# Nanobody mutations against a Bacteroidota GNAT acetyltransferase domain

The target is a GNAT acetyltransferase domain-containing protein from Bacteroidota: MSLTIQQVPLEIIWQVRQEVMYPEHTIEQVKLEDDALGRHLGLFAAGELRSVISLFQQGDSLQFRKFATLLPHQGKGFGKHLLQEVFAQAKADGLATIWCNARTAAAPLYQQFGMVPIGETWQQHGHQFVKMQVTL

The starting binder is a nanobody (VHH): QVQLQESGGGLVQAGGSLRLSCKASGIISSIRIITWYRQAPGKERELVALITSGGTTKTVDSVKGRFTISRDNVQNTVYLEMNNLKPEDTAVYYCNAWVRGRISQYWGQGTQVTVSS

The two are predicted to dock like this:
């Protein structure tokens, strides 16, 4: 099965955020203020979208946000593949760090990429979060 | 089901202009977004411009001010007006449609644009 990665229109990104992460929210509520400044990627299998991620670069630092795999396709490695490509591109671009504000439930995946928790956890909207970061 | 057919590509000198067309047929009411992508030899396919069913348009920074996307709802055709063309715009240009209810896409066959120096 052919896997491809390409930029995805924000309108599709917002739909995925709403369906996968925030089903009780409106489309307006899932938008980020800085979405227009980000790079929004999707992984496709056989022409169909499987996973998305939003990237925000500031200097040599890359933040990723709203990393989600579509519900019917979870647990099949699509998210991991997309994140592998993000890391590979960041290294090729000579970036210094990758970081995210992670739900603690997702931390084991990010630890496979060498990310470590920084600082204390916090609660937000019923979920526990921690900043995770790796030096490249 | 949606079918897309591109046209309007060709050979043009640097500084020149072309107008690409993407004619849609099939279940047109299902289309949410029409997007133009391009792929130069040896490079990844990149997004160039898009237009939503509500009329919102976007172009990427590398073509901003030179390319304009528009739609004719009577002809079910999306246009990419390309001005002040440069050799680096040389690519196969593809139109793409995103449909309601599924997160899936349909592609046209592509149209070649070649800009000579």
């Amino acid at each position: 099965m052919s896997l491809t990665i390409q930029q995805v229109p924000l309108e599709i990104i917002w739909q995925v955020r709403q369906e996968v992460m925030y089903p009780e929210h409106t489309i307006e509520q899932v938008k980020l203020e800085d979405d227009a400044l980000g790079r929004h990627l999707g992984l496709f299998a056989a022409g169909e979208l499987r996973s998305v991620i939003s990237l925000f670069q500031q200097g040599d630092s890359l933040q990723f946000r709203k990393f989600a795999t579509l519900l019917p396709h979870q647990g099949k490695g699509f998210g991991k593949h997309l994140l592998q490509e993000v890391f590979a591109q960041a290294k090729a671009d000579g970036l210094a760090t990758i970081w995210c504000n992670a739900r603690t439930a997702a931390a084991p995946l990010y630890q496979q990429f060498g990310m470590v928790p920084i600082g204390e956890t916090w609660q937000q909207h019923g979920h526990q979060f921690v900043k995770m970061q790796v030096t490249l | 089901q949606v079918q897309l057919q591109e046209s309007g590509g060709g050979l043009v000198q640097a500084g020149g202009s072309l107008r690409l067309s993407c004619k849609a047929s099939g279940i047109i009411s299902s289309i949410r977004i029409i997007t133009w992508y391009r792929q130069a030899p040896g490079k990844e396919r990149e997004l160039v411009a898009l237009i939503t069913s509500g009329g919102t348009t976007k172009t990427v920074d590398s073509v901003k001010g030179r390319f304009t996307i528009s739609r004719d709802n009577v002809q079910n055709t999306v246009y990419l007006e390309m001005n002040n063309l440069k050799p680096e715009d040389t690519a196969v240009y593809y139109c793409n449609a995103w449909v309601r209810g599924r997160i899936s896409q349909y592609w046209g066959q592509g149209t070649q644009v070649t800009v000579s120096s």

The target site spans a helix that includes Leu10, Glu11, Ile12, Gln15 and Val16, strand residues such as Gln6, Gln7, Arg39, Phe44, Glu48 and Leu49, and loop residues such as Pro9, Gly47 and Leu70. Nanobody numbering is sequential along the chain. All structures and binding verdicts here are computed, not measured.

Each candidate is built from, and compared with, the working design, meaning the best so far. At first this is the starting nanobody, which cannot be placed reliably on the target.

## Across the CDR loops

If the binder's CDR1 is mutated from Ile33 to Gly, it is predicted to bind less strongly. Neither version docks convincingly, so contacts offer no explanation, though glycine removes a hydrophobic side chain and may loosen the loop. Ile33 stays.

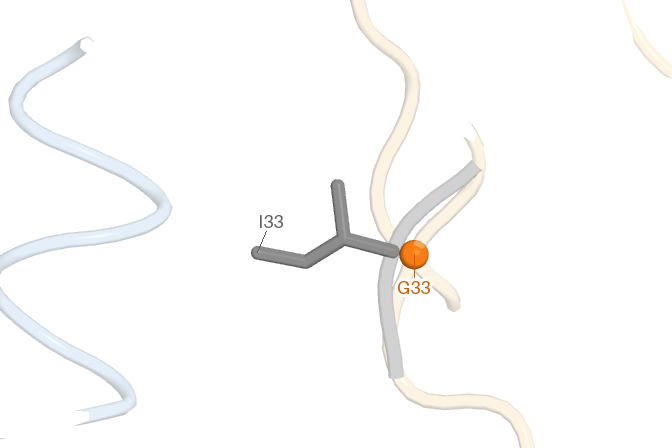
Ile33 to Gly, with the old binder laid onto the new pose and no target residue near enough to draw; close-ups show old side chains in gray, new ones in orange and target residues in blue. In every panel, a dashed line is a polar contact in that particular model; the discussion ignores those that don't recur across predictions.

Arg32 to His, also in CDR1, has essentially no effect on predicted binding. The placement is uncertain with either the long, charged side chain or the shorter ring. The working design keeps Arg32.

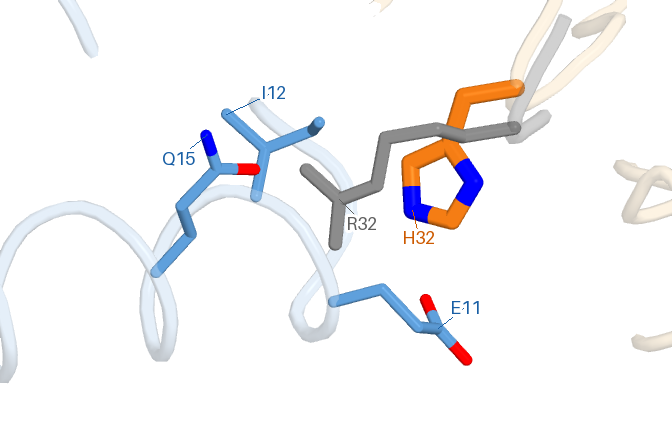
Arg32 to His, with target Glu11, Ile12 and Gln15.

Thr52 to Asp, in CDR2, seems inconsequential for modelled binding. The new carboxylate lies near target Glu11, an unpromising pairing of negative charges, but the working design has no dependable pose for comparison. Thr52 is retained.

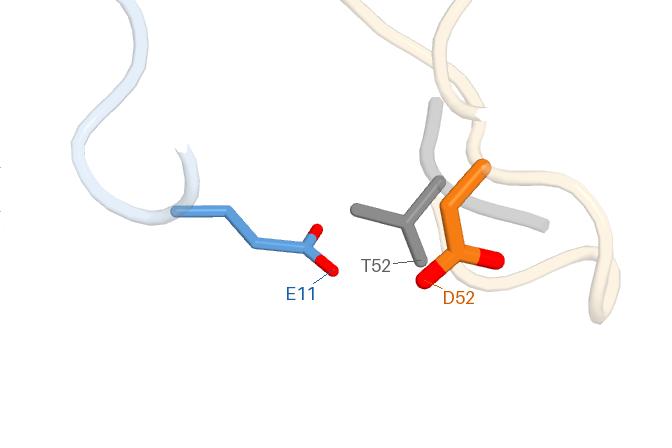
Thr52 to Asp, with target Glu11.

With Arg102 to Ile in CDR3, the binder is expected to bind more strongly. The complex now adopts a definite pose, yet Ile102 makes no consistent contact with the target, so any benefit may be indirect. This candidate becomes the working design.

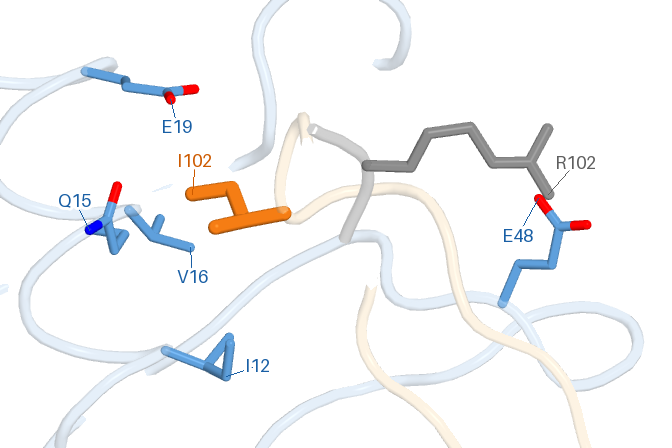
Arg102 to Ile, with target Ile12, Gln15, Val16, Glu19 and Glu48.

## The helix face and the strand edge

Thr52 to His weakens predicted binding. The binder's threonine only grazes target Glu11, and with histidine the pose becomes uncertain. A ring may be too bulky for this spot, and the mutation is dropped.

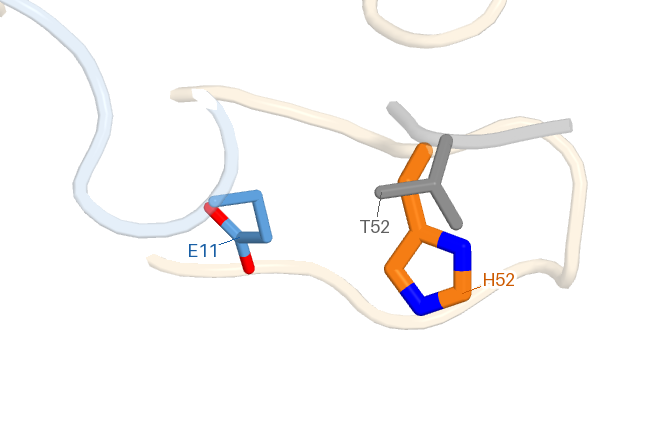
Thr52 to His, with target Glu11.

Thr52 to Trp appears strongly unfavorable to modelled binding. Again a light touch on target Glu11 gives way to an unreliable placement. The larger ring brings the larger penalty, which suggests limited room. Thr52 stays.

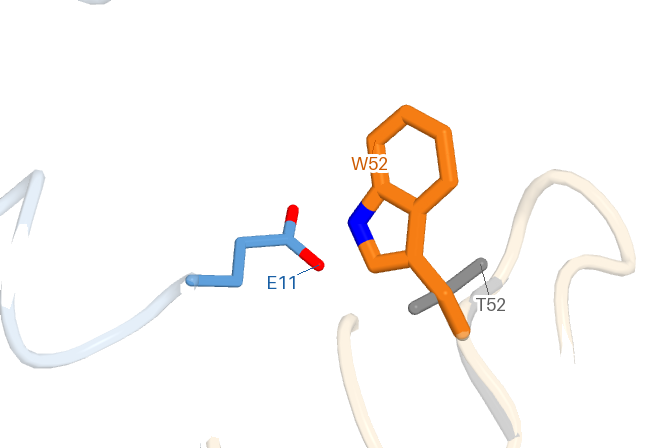
Thr52 to Trp, laid onto the earlier design's pose, with target Glu11.

If CDR3 takes Gln105 to Leu, the binder is predicted to bind far less strongly. The glutamine rests against target Phe44 and Glu48 and hydrogen-bonds to the backbone of target Gly47. Leucine's side chain cannot form such a bond, which may be why the pose is no longer well defined. Gln105 is kept.

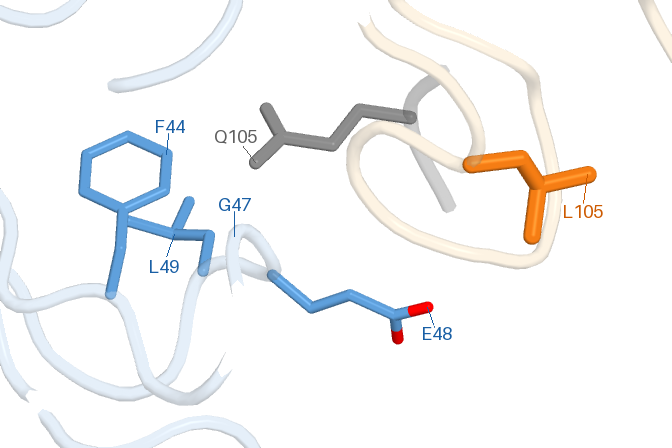
Gln105 to Leu, laid onto the earlier design's pose, with target Phe44, Gly47, Glu48 and Leu49.

Together, Ile33 to Lys, Leu50 to Phe, Thr52 to Asn and Ile103 to Pro greatly weaken predicted binding. In the working design, binder Ile33 lies against target Glu11 and Ile12, binder Leu50 against target Pro9, and binder Ile103 against target Leu70. The candidate has no trustworthy pose. A charge in a greasy contact or a proline constraining CDR3 could be responsible, but the effects cannot be separated. None is kept.

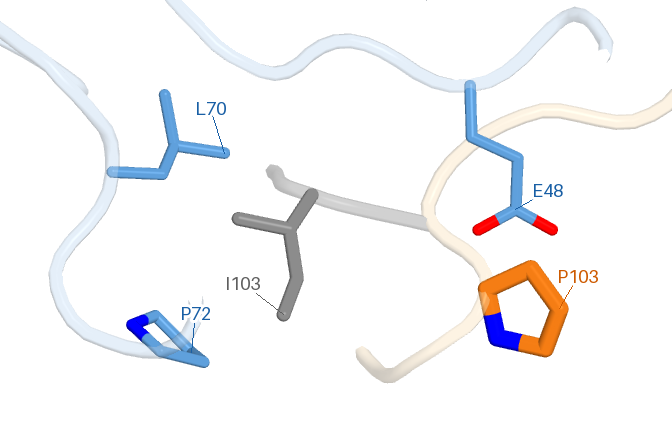
Ile103 to Pro, laid onto the earlier design's pose, with target Glu48, Leu70 and Pro72.

## CDR2 at the start of the helix

Leu50 to Tyr, in CDR2, appears favorable to modelled binding. Leucine contacts only target Pro9, whereas tyrosine also reaches target Glu11 and hydrogen-bonds to it. Binder Ile33 gains contact with Pro9, and binder Thr52 settles against Glu11. A ring with a polar tip plausibly suits a proline near a carboxylate. Tyr50 joins the working design.

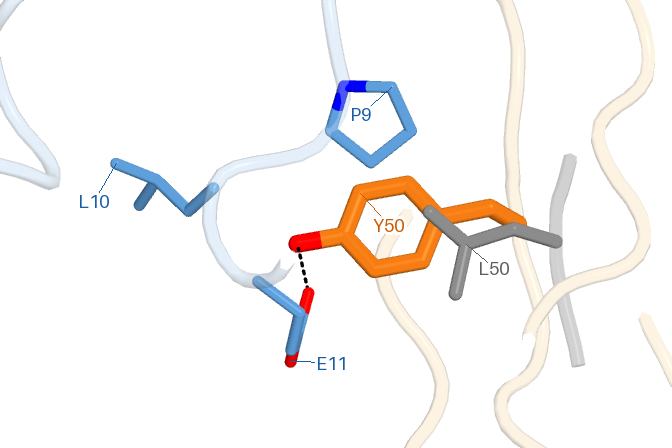
Leu50 to Tyr, with target Pro9, Leu10 and Glu11.

Given Tyr50 to Phe, the binder is expected to bind much less strongly. The ring still sits against target Pro9 and Glu11, and binder Ile33 gains contact with Glu11, but the hydrogen bond is gone. Since only the hydroxyl is removed, that group appears to matter greatly in this design. Tyr50 stays.

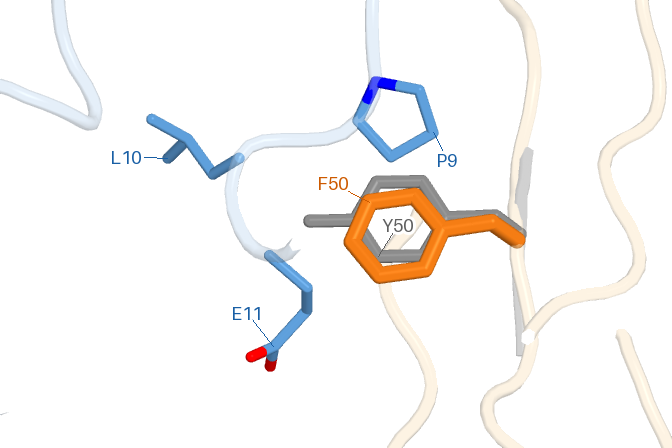
Tyr50 to Phe, with target Pro9, Leu10 and Glu11.

## CDR3 along the target strand

The combination of Ile28 to Thr, Thr56 to Ser, Ile103 to Leu and Ser104 to Arg improves predicted binding. In CDR3, Arg104 forms a salt bridge with target Glu48, which serine only brushed. Position 103 moves from target Gln15 and Leu49 to the wholly hydrophobic set of Ile12, Leu49 and Leu70, and binder Gln105 gains a hydrogen bond to target Gln6. Binder Thr28 in CDR1 and Ser56 in CDR2 make no lasting contact. The CDR3 changes offer a plausible explanation, but no mutation is isolated. All four are carried forward.

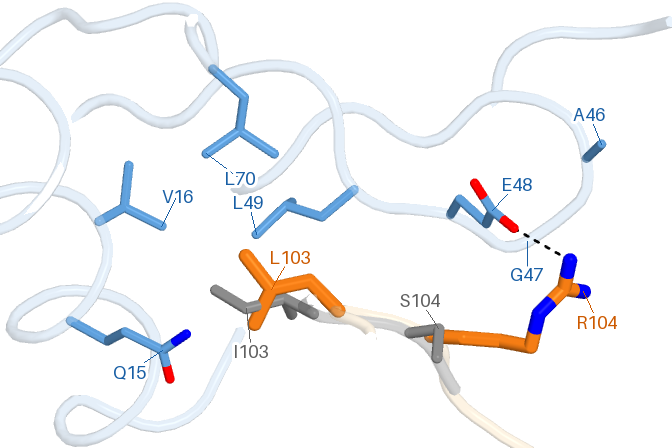
Ile103 to Leu and Ser104 to Arg, with target Gln15, Val16, Glu48, Leu49 and Leu70.

Gln105 to Leu, placed in this newer working design, seems unfavorable to modelled binding. Leucine keeps the contact with target Phe44 and forms a backbone-to-backbone hydrogen bond with target Gly47, but the bond to target Gln6 is lost. Both comparisons suggest that the amide offers something packing alone cannot. Gln105 remains.

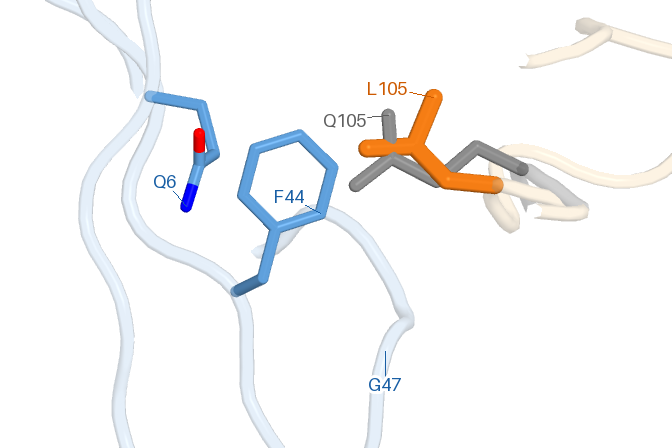
Gln105 to Leu, with target Gln6, Phe44 and Gly47.

## CDR1 and CDR2 against the helix

With Tyr50 to Trp, the binder is predicted to bind about as strongly. By now the tyrosine hydrogen-bonds to both target Glu11 and the backbone of target Leu10. Tryptophan gives up the backbone bond but keeps one to Glu11, presumably through its ring NH, and lies against target Pro9, Leu10 and Glu11. Either donor-bearing aromatic seems to serve, and Tyr50 is retained.

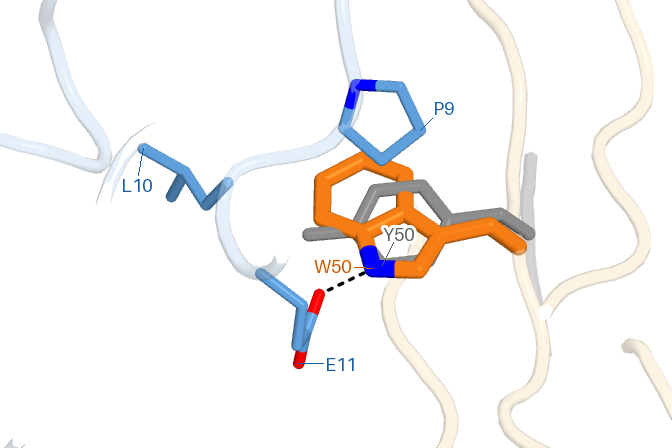
Tyr50 to Trp, with target Pro9, Leu10 and Glu11.

Arg32 to Ala, Tyr50 to Gly, Thr52 to Glu and Ile102 to Leu together sharply weaken predicted binding. Ala32 loses arginine's contact with target Ile12 and hydrogen bond to target Gln15. Gly50 loses all of tyrosine's contacts, and Glu52 puts a negative charge beside target Glu11. Position 102 stays clear of the target, while binder Gln105 loses its bond to target Gln6. New contacts elsewhere, including a hydrogen bond from binder Ser53 to Glu11, evidently do not compensate. No single mutation can be blamed, and the set is dropped.

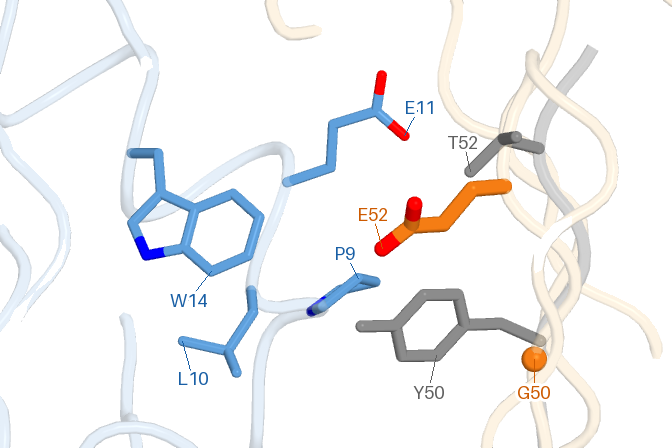
Tyr50 to Gly and Thr52 to Glu, with target Pro9, Leu10, Glu11 and Trp14.

Tyr50 to Met looks highly unfavorable to modelled binding. Methionine still touches target Glu11 but makes neither hydrogen bond, and both it and binder Ile33 lose contact with target Pro9. A flexible, nonpolar chain apparently replaces neither the ring nor its hydroxyl. Tyr50 stays.

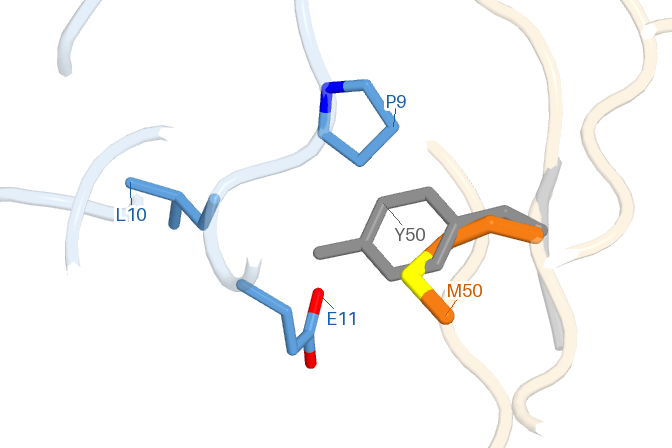
Tyr50 to Met, with target Pro9, Leu10 and Glu11.

If the binder takes Arg32 to Asn, Tyr50 to Leu, Thr52 to Ser and Leu103 to Phe, it is expected to bind far less strongly. Phe103 extends its contacts to target Gln15, Val16 and Glu19 and pairs with the backbone of target Leu49. However, Asn32 only skims target Ile12 and Gln15, Leu50 retains just target Pro9, and Ser52 leaves target Glu11. Binder framework residues Leu47 and Trp107 also lose target Gln7 and Gln6, respectively. The losses may outweigh the broader CDR3 contact, but Phe103 is not tested alone. The working design is unchanged.

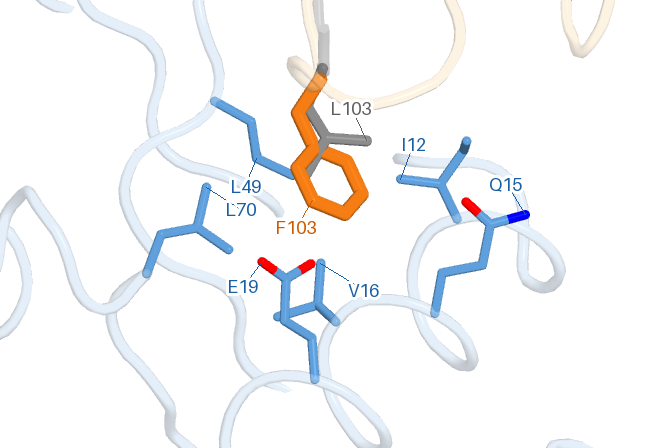
Leu103 to Phe, with target Ile12, Gln15, Val16, Glu19, Leu49 and Leu70.

## The base of CDR3

Trp98 to Ile greatly improves predicted binding. Tryptophan contacts target Pro9, Ile12, Phe44 and Leu49, while isoleucine keeps only Ile12 and Phe44. Around it, binder Thr35 reaches target Pro9, binder Ile33 meets target Glu11, and binder Ile102 meets target Glu48. The smaller side chain may let the surfaces settle together better. The gain comes even though binder Tyr50 loses both hydrogen bonds and binder Leu103 leaves target Ile12, so those contacts seem to depend on their surroundings. Ile98 is kept.

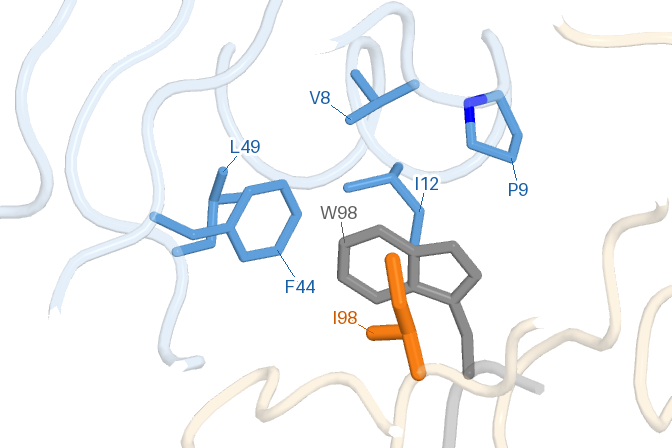
Trp98 to Ile, with target Val8, Pro9, Ile12, Phe44 and Leu49.

## The assembled interface

This last candidate is the best overall, with a confidently modelled interface and far better predicted binding than the start. It carries Ile28 to Thr, Leu50 to Tyr, Thr56 to Ser, Trp98 to Ile, Arg102 to Ile, Ile103 to Leu and Ser104 to Arg.

Its sequence is: QVQLQESGGGLVQAGGSLRLSCKASGITSSIRIITWYRQAPGKERELVAYITSGGSTKTVDSVKGRFTISRDNVQNTVYLEMNNLKPEDTAVYYCNAIVRGILRQYWGQGTQVTVSS

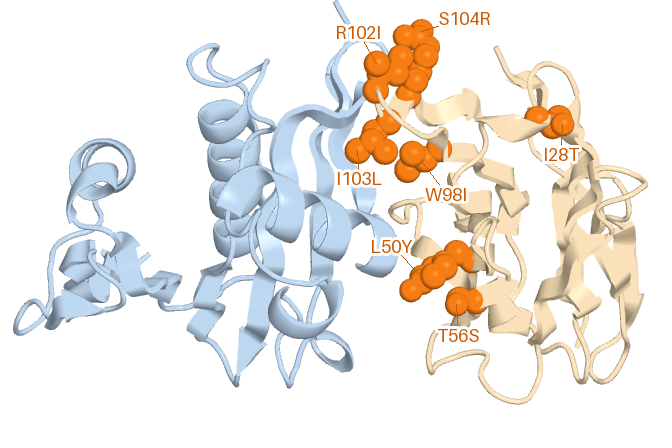
The whole final complex, with the target in pale blue, the binder in pale orange and side chains that differ from the start as orange spheres.

## What this target wants from a binder

At the helix, the predictions favor an aromatic with a hydrogen-bond donor, Tyr or Trp, at binder position 50, facing target Pro9 and Glu11, although the final model retains only its packing. Around it, binder Ile33 and Thr35 cover Pro9, a small Thr52 rests on Glu11, and Arg32 hydrogen-bonds to target Gln15.

In CDR3, they favor a compact hydrophobic Ile98 against target Ile12 and Phe44, Ile over Arg at 102, and a polar Gln105 that can bond to target Gln6. Binder Leu103 against target Leu49 and binder Arg104 paired with target Glu48 suit the site, though they are supported only as part of a group. The backbones of binder residues 103 and 105 pair with target Leu49 and Gly47.

The unmutated framework completes the modelled interface: binder Tyr37 bonds to the backbone of target Gln7, binder Glu44 forms a salt bridge with target Arg39, binder Leu47 covers target Gln7 through Pro9, and binder Trp107 rests on target Gln6.

The predictions disfavor Gly at binder position 33, Phe, Met or Leu in place of Tyr50, bulky rings at 52, Trp at 98 and Leu at 105. An acid at 52 faces target Glu11 and shows no predicted benefit.